# Nanobody recognition of a PTS EIIB type-4 domain-containing protein

The target was a PTS EIIB type-4 domain-containing protein from Bacillota.

Target sequence: MKNVFVRIDDRLLHGQVVVSWIPYLRAKEVVIADDEYANDEFISELIKSSGPEGVIVHVKTIDETAAYLSDDNQNKILVLLRSIEGIKKLIKKTKISSINIGGVGAAQGRKRYYNSIHLSDDELNILNDIANDNIYVEIRILPKDKAIIIKGN

Starting nanobody, numbered sequentially along its chain: EVQLVESGGGLVKPGGSLRLSCAASGFTFSIYIMAWFRQAPGKEREFVSAINPSGKTPYVDSVKGRFTISRDNAKNSLYLQMNSLRAEDTAVYYCAASESFIPVERLFQYWGQGTLVTVSS

Here is the predicted structure of the unmutated complex.
């Protein structure tokens, strides 16, 4: 797991990730962990073709992602999930030591929590529960930003 | 305010060619993924092609080899060269823009009004 960085970003793979996070992490692989996109062969092929030079983009269900991460990985892997609910499912199936919250936009039922990050009460409770299980949870939009740590209750 | 304005649609015979243009304003064009979608009568809108800032150009299988997407960042313009047109290419063609490199319709933030392409004998 030490070569794996898990980020929640509701835009998944986008320019800010490509120019900042991928180089910062020296990621050779990106896994889009998303059940909807992984089960759509057409969308999956389009996403796989969208990555930068030198980076392999995978599209996997959350279960397939858990299995992939459980294998011995020599490459640095960036895992992208669109939602906090998706991370709950992933951590039940594989051991994750840290989570980055990078993109959770405004939506019905959410309140602005920090900068552009918006969370509902339920989403914040989920993140606190994850932190209570000794998982490092940070809000950090760009690699250069200071992390806001969610420490639990 | 963001605007995307398509042009170049029209009536063309099967086997013919058209070139669509999309003039963009109100955002930093060069860092957005730009795409063409189309909607045939009675059908859902479908992805045609996209071009991301790194230059990758995915196409739906039905248009590969016949359609070419391109962009001119200096002119804030997106293009679609359509060759060997077929009746099934008849649709309203939409220009769209997104910060996301995921070419899924619901992630596209900005849309043009569309330009009609009719391929008919």
């Amino acid at each position: 797991m030490k070569n794996v960085f898990v980020r929640i970003d509701d835009r998944l793979l986008h320019g800010q990730v490509v120019v900042s996070w991928i180089p910062y992490l020296r990621a050779k692989e990106v896994v889009i962990a998303d059940d909807e996109y992984a089960n759509d062969e057409f969308i999956s092929e389009l996403i796989k073709s969208s990555g930068p030079e030198g980076v392999i983009v995978h599209v996997k269900t959350i279960d397939e992602t858990a299995a992939y991460l459980s294998d011995d990985n020599q490459n640095k892997i960036l895992v992208l999930l669109r939602s906090i609910e998706g991370i709950k499912k992933l951590i039940k199936k594989t051991k994750i030591s840290s989570i980055n919250i990078g993109g959770v936009g405004a939506a019905q039922g959410r309140k602005r929590y920090y900068n552009s990050i918006h969370l509902s009460d339920d989403e914040l409770n989920i993140l606190n529960d994850i932190a209570n299980d000794n998982i490092y949870v940070e809000i950090r939009i760009l690699p250069k930003d200071k992390a806001i740590i969610i420490k639990g209750n | 305010e963001v605007q995307l304005v398509e042009s170049g649609g029209g009536l063309v015979k099967p086997g013919g060619s058209l070139r669509l243009s999309c003039a963009a304003s109100g955002f930093t064009f060069s860092i957005y993924i730009m795409a063409w979608f189309r909607q045939a009568p009675g059908k859902e809108r479908e992805f045609v092609s996209a071009i991301n800032p790194s230059g990758k150009t995915p196409y739906v299988d039905s248009v590969k080899g016949r359609f070419t997407i391109s962009r001119d960042n200096a002119k804030n313009s997106l293009y679609l060269q359509m060759n060997s047109l077929r009746a099934e290419d008849t649709a309203v063609y939409y220009c769209a823009a997104s910060e996301s490199f995921i070419p899924v319709e619901r992630l596209f933030q900005y849309w043009g009004q569309g330009t009609l392409v009719t391929v008919s004998s």

All structures and effects on binding described here came from computational prediction, and none was measured at the bench.

## The central residues of CDR3

Round 1 made the change S100D in the nanobody's CDR3, and predicted affinity fell. Ser100 had formed a hydrogen bond to the backbone of target Arg11, whereas the variant could not be placed reliably on the target. Aspartate brings a negative charge and lacks serine's hydrogen-bond donor, which may have suited that backbone poorly. The starting design remained the current lead.

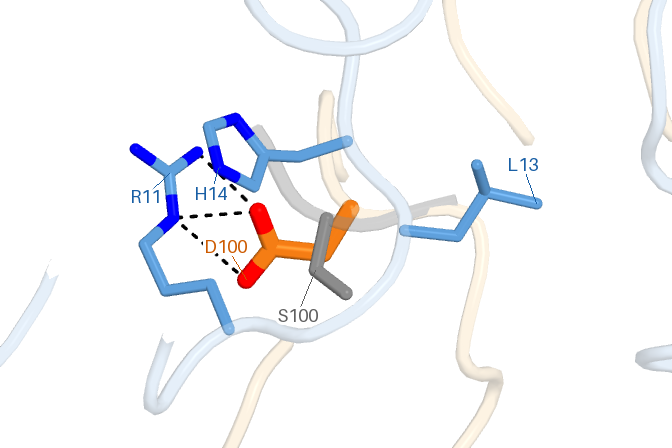
S100D, with the old side chain in gray, the new one in orange, and target Arg11, Leu13 and His14 in blue. These views use one predicted model apiece and draw its polar contacts as dashes; the text goes by what most predictions agree on, which may be fewer bonds.

With I102W in round 2, computed binding went down. The binder's Ile102 had rested against a hydrophobic group of target residues, Leu12, Tyr37 and Ile47. No dependable binding mode emerged for the variant, so it could only be inferred that the broad indole ring was too large for this site.

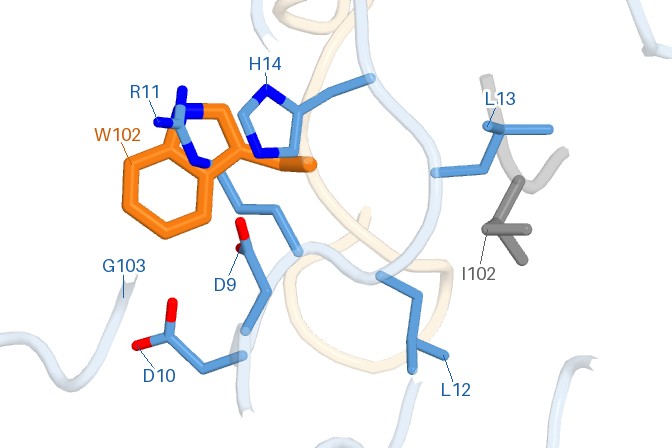
I102W laid onto the earlier design's pose, near target residues Asp9 to His14 and Gly103.

Round 3 tried P103W, which the calculation disfavored. Pro103 of the binder had lain against Leu46 on a target helix, while the position of its replacement was uncertain. Proline restricts the backbone, so the change may have loosened the loop as well as adding bulk.

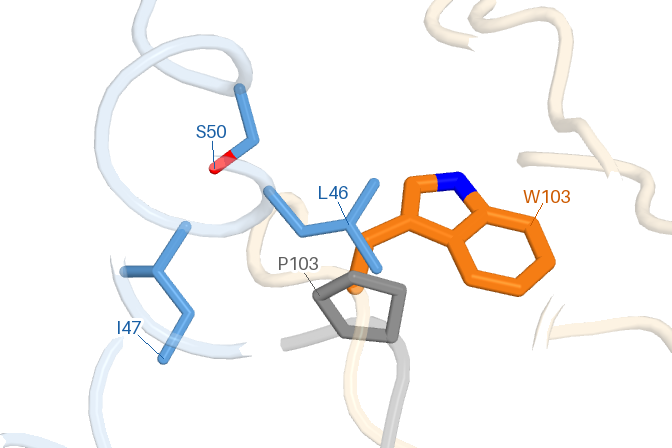
P103W beside target Leu46, Ile47 and Ser50.

After F101H in round 4, predicted affinity dropped. The binder's Phe101 had made a backbone-to-backbone hydrogen bond with target Leu13 and leaned on target Ser50. The variant's contacts could not be read with confidence, but histidine's smaller, more polar ring probably offered less nonpolar surface to bury.

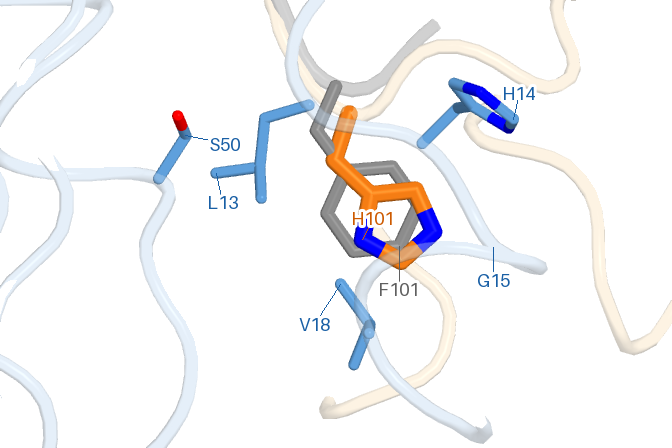
F101H with target Leu13, His14, Gly15, Val18 and Ser50.

Round 5 introduced V104W, and the modelled interface deteriorated. The binder's Val104 had fitted against target Tyr37 and Ile43. The variant gave no trustworthy picture of new contacts, although a compact branched side chain plausibly matched this helical surface better than a large ring.

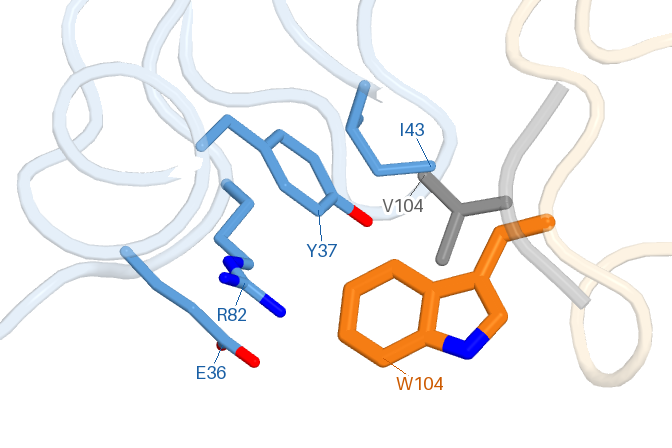
V104W with target Glu36, Tyr37, Ile43 and Arg82.

S100M, in round 6, lowered computed binding. Methionine removed the hydroxyl with which the binder's Ser100 had reached the backbone of target Arg11, and the complex had no well-defined arrangement. Since a charged and a nonpolar replacement had both fared worse, the short hydrogen-bonding side chain seemed to matter.

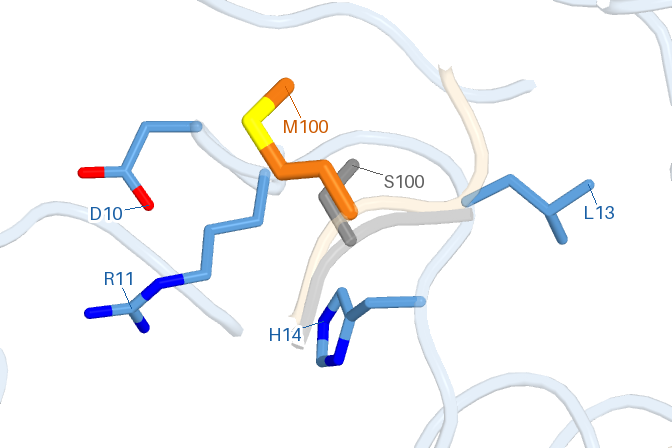
S100M near target Asp10, Arg11, Leu13 and His14.

## CDR2 and CDR3 along the target's helices

Round 7 combined P58T in CDR2 with R106Y in CDR3, and the calculation disfavored the pair. The binder's Pro58 had touched target Leu46. Its Arg106 had formed a salt bridge with target Glu36 and a hydrogen bond to Tyr37, while lying close to the like charge of target Arg82. The variant was not placed with any certainty, and the decline could not be assigned to either change alone.

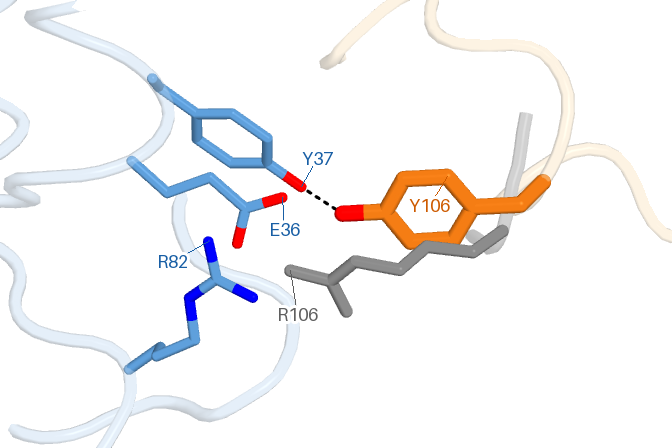
R106Y with target Glu36, Tyr37 and Arg82.

In round 8 the change was I102K, and predicted affinity fell. No reliable geometry was obtained, but lysine would have brought a charge to where the binder's Ile102 met target Leu12, Tyr37 and Ile47, and burying an unpaired charge is costly. Together with I102W, this suggested a site selective for both size and nonpolar character. The starting design was still the current lead.

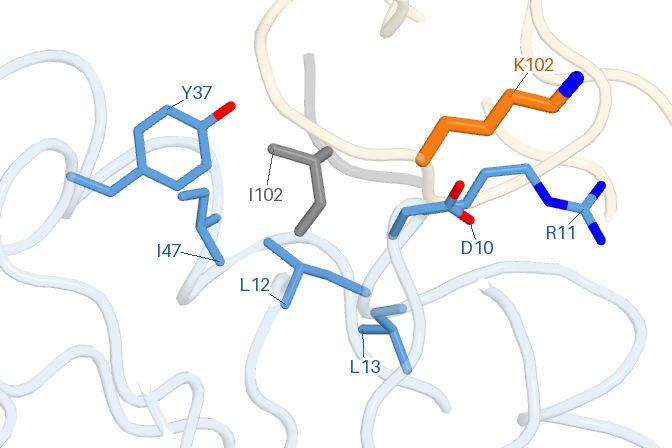
I102K laid onto the earlier design's pose, with target Asp10 to Leu13, Tyr37 and Ile47.

## Position 101 and the target segment around His14

Round 9 made the change F101W, and the modelled interface improved. The binder's Trp101 kept the main-chain hydrogen bond with target Leu13. Where phenylalanine had rested on Ser50, tryptophan lay against target Leu13, His14, Val18 and Pro52, and this wider coverage was a likely source of the gain.

Neighbouring binder residues adjusted as well. Glu99 gained a backbone-to-backbone hydrogen bond with target Gly15 and Val104 reached target Ile47, while Ile102 lost its contact with target Tyr37 and Arg106 its hydrogen bond to the same residue. The F101W variant became the current lead.

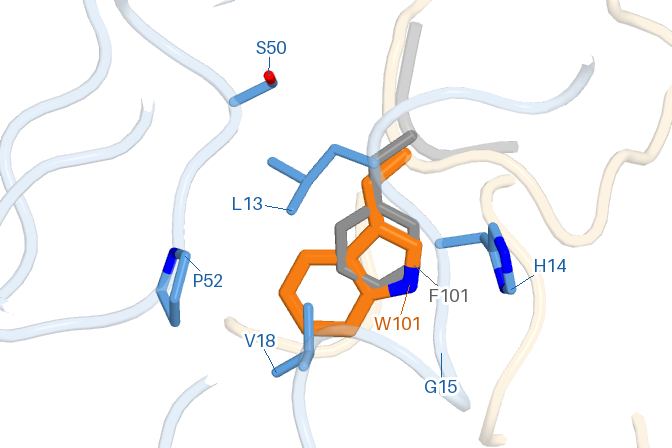
F101W among target Leu13, His14, Gly15, Val18, Ser50 and Pro52.

## Position 106 and CDR1

R106S in round 10 left computed binding about level, and it was not carried forward. The binder's Arg106 had paired with target Glu36 while sitting near target Arg82, whereas serine only grazed target Tyr37. Losing an attraction and a repulsion together may have had little net effect.

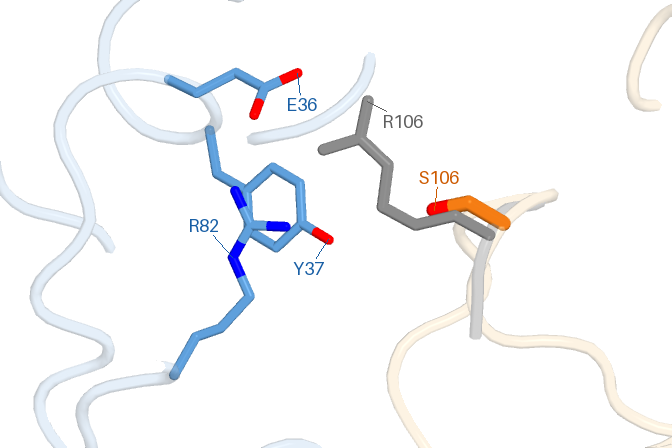
R106S beside target Glu36, Tyr37 and Arg82.

With I33L in the binder's CDR1, predicted affinity rose in round 11. Neither isoleucine nor leucine made a lasting contact with the target, so the contacts did not explain the result. An indirect effect on how the binding loops sat was possible. The current lead now carried I33L and F101W.

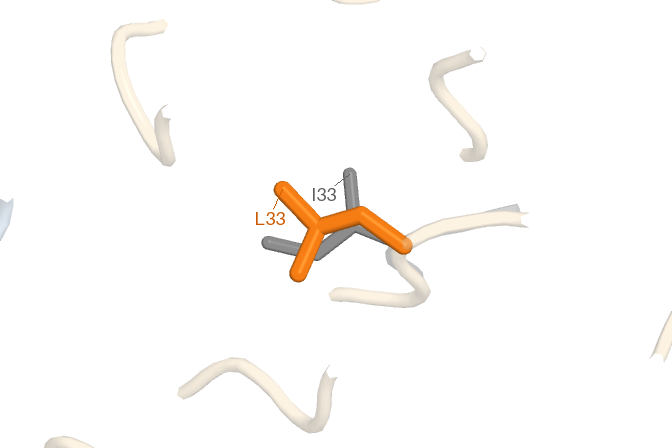
I33L, with no target residue close enough to be drawn.

Round 12 tested R106G, and the modelled interface was essentially as good as before. In the current lead, Arg106 was hydrogen-bonded to target Tyr37 and remained near target Arg82, while glycine had no persistent contact. As with serine, the arginine side chain appeared dispensable. The current lead stayed as it was.

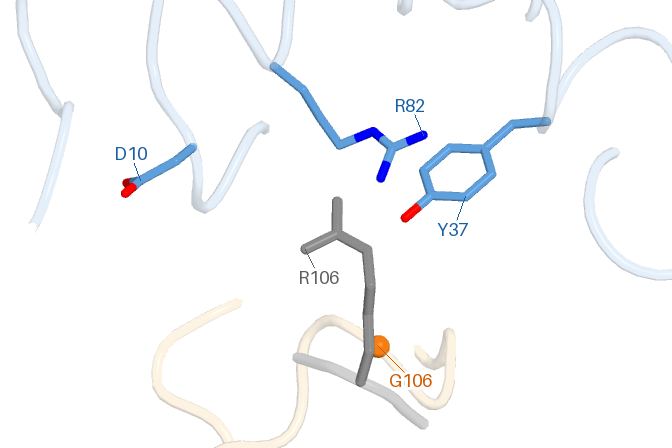
R106G near target Asp10, Tyr37 and Arg82.

## The target surface around Val18 and Pro52

Round 13 introduced W101R, and computed binding went down sharply. The binder's Trp101 had contacted target Leu13, His14, Val18, Gly51 and Pro52. Arginine preserved the main-chain hydrogen bond with Leu13 but packed only against His14. In the binder's CDR2, Asn52 also lost a hydrogen bond to the backbone of target Ser50, and Lys56 lost contact with target Gly51. The bond to Leu13 was evidently not enough, and a flexible charged chain seemed a poor substitute for a broad aromatic face. Trp101 was retained.

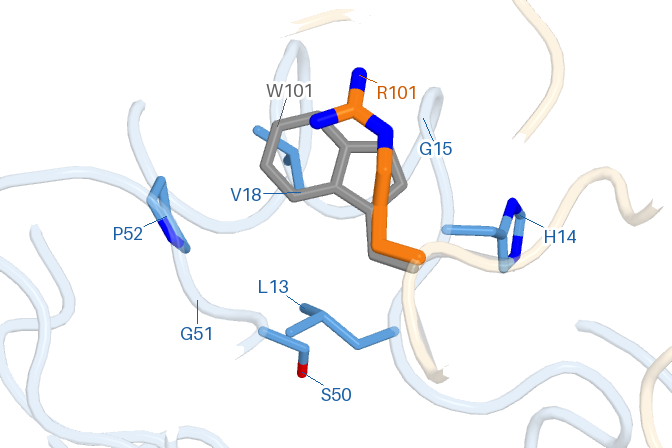
W101R with target Leu13, His14, Gly15, Val18 and Ser50 to Pro52.

S54W, made in CDR2 in round 14, was disfavored by the calculation. The binder's Ser54 had only brushed target Pro52 and Glu53, whereas tryptophan lay against Val18, Ile22, Gly51 and Pro52. Binder Lys56, Trp101 and Ile102 gained contacts with target Ser50, Gly15 and Tyr37, respectively, but binder Phe47, Trp101 and Val104 lost theirs with target Phe42, Pro52 and Ile47. The new ring may have competed with Trp101 for the same surface and shifted the nanobody on the helices. The change was set aside despite its added local packing.

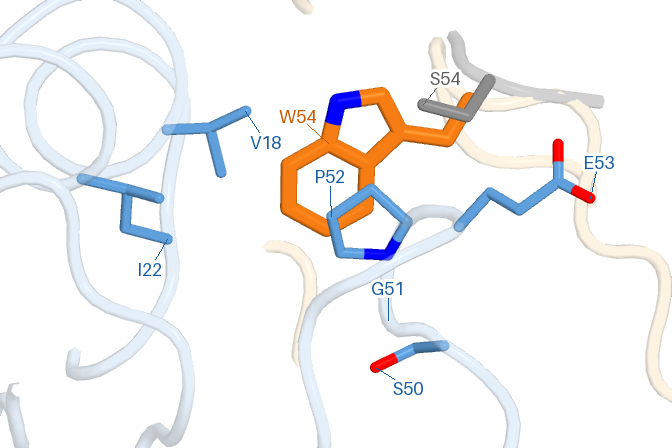
S54W with target Val18, Ile22 and Ser50 to Glu53.

## The two flanks of CDR3

Round 15 paired R106G with F108I, and predicted affinity rose. Glycine again removed the binder's hydrogen bond to target Tyr37 and the charge near target Arg82, while neither residue at binder position 108 touched the target consistently. The binder's Trp101 gained a backbone hydrogen bond to target Ser50 but ceased to pack against Leu13, and its Lys56 lost contact with target Gly51.

Because R106G alone had made little difference to the same lead, the gain probably came from F108I or from the combination. Direct contacts did not account for it, though the loop may have settled differently. Both changes joined the current lead.

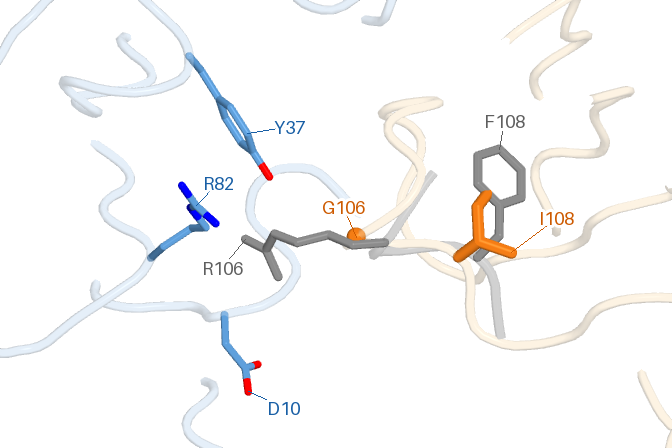
R106G and F108I, with target Asp10, Tyr37 and Arg82.

When S100G was made in round 16, the modelled interface deteriorated. The binder's Ser100 had been hydrogen-bonded to the backbone of target Arg11 and Leu13 and had also packed against Arg11. Glycine made only glancing contact with target Leu13 and His14. This agreed with the aspartate and methionine results in pointing to the serine hydroxyl as an anchor on the target loop, and Ser100 stayed.

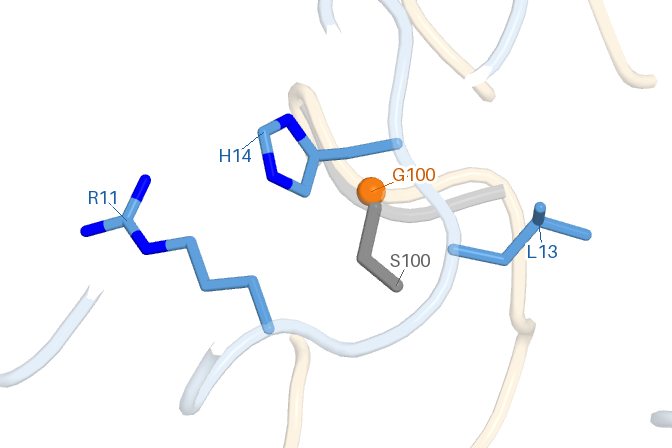
S100G beside target Arg11, Leu13 and His14.

## CDR2 against the Leu46 helix

Round 17 made the change P58L, and computed binding went up. The binder's Pro58 had rested on target Leu46, whereas leucine met Ser49, about a helical turn along. Binder Trp101 gained contact with target Gly15 and lost its backbone hydrogen bond to Ser50, and binder Pro103 no longer touched Leu46. A longer nonpolar side chain or a freer backbone may have seated CDR2 better, although the exchange of contacts gave no clear answer. The change was kept.

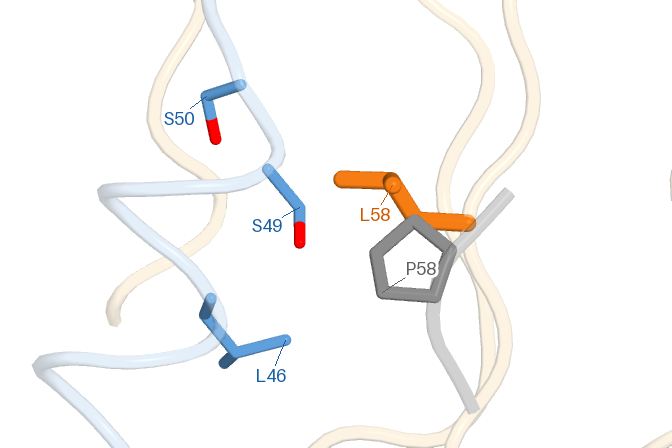
P58L with target Leu46, Ser49 and Ser50.

## The interface as a whole

The best design of the series came from round 17 and carried I33L, P58L, F101W, R106G and F108I. Its predicted binding was far better than that of the starting nanobody, and its interface was modelled with confidence.

Final sequence: EVQLVESGGGLVKPGGSLRLSCAASGFTFSIYLMAWFRQAPGKEREFVSAINPSGKTLYVDSVKGRFTISRDNAKNSLYLQMNSLRAEDTAVYYCAASESWIPVEGLIQYWGQGTLVTVSS

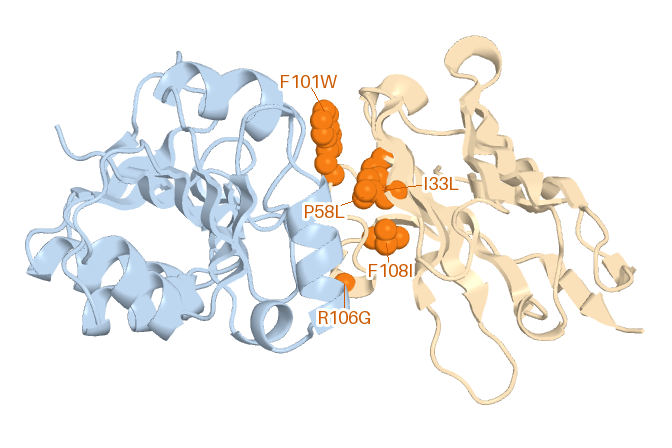
The whole final complex, with the target in pale blue, the binder in pale orange, and the side chains that differ from the start as orange spheres.

The predictions favored a binder whose CDR3 held the target loop from Arg11 to His14 through polar contacts and covered the adjoining nonpolar surface. Binder Glu99 formed a salt bridge with target Arg11, though no alternative was tried there. Position 100 did best with serine, whose small hydroxyl group reached the target backbone at Arg11 and Leu13. Position 101 called for a large aromatic residue, with tryptophan bonding through its backbone to target Leu13 and covering His14, Gly15 and Val18. Compact aliphatic residues suited the next sites, Ile102 against target Leu12, Leu13 and Ile47, and Val104 against target Tyr37 and Ile43, with Pro103 perhaps shaping the loop between them.

Along the target's helices, the favored design was largely hydrophobic. Binder Leu58 met Ser49 and binder Leu107 met Tyr37, while framework Phe47 lay on target Phe42 and Leu46, and framework Val60 on Phe42. The binder's Lys56 added hydrogen bonds to the backbone of target Ser49 and Gly51. Leu33 and the pairing of Gly106 with Ile108 were favored without steady target contact, and position 106 did not need a charge.

The calculation argued against replacing the binder's Ser100, against histidine or arginine at 101, and against a charge at 102. It also disfavored tryptophan at 54, 102, 103 and 104, so of all the places where that large ring was tried, only position 101 raised predicted affinity.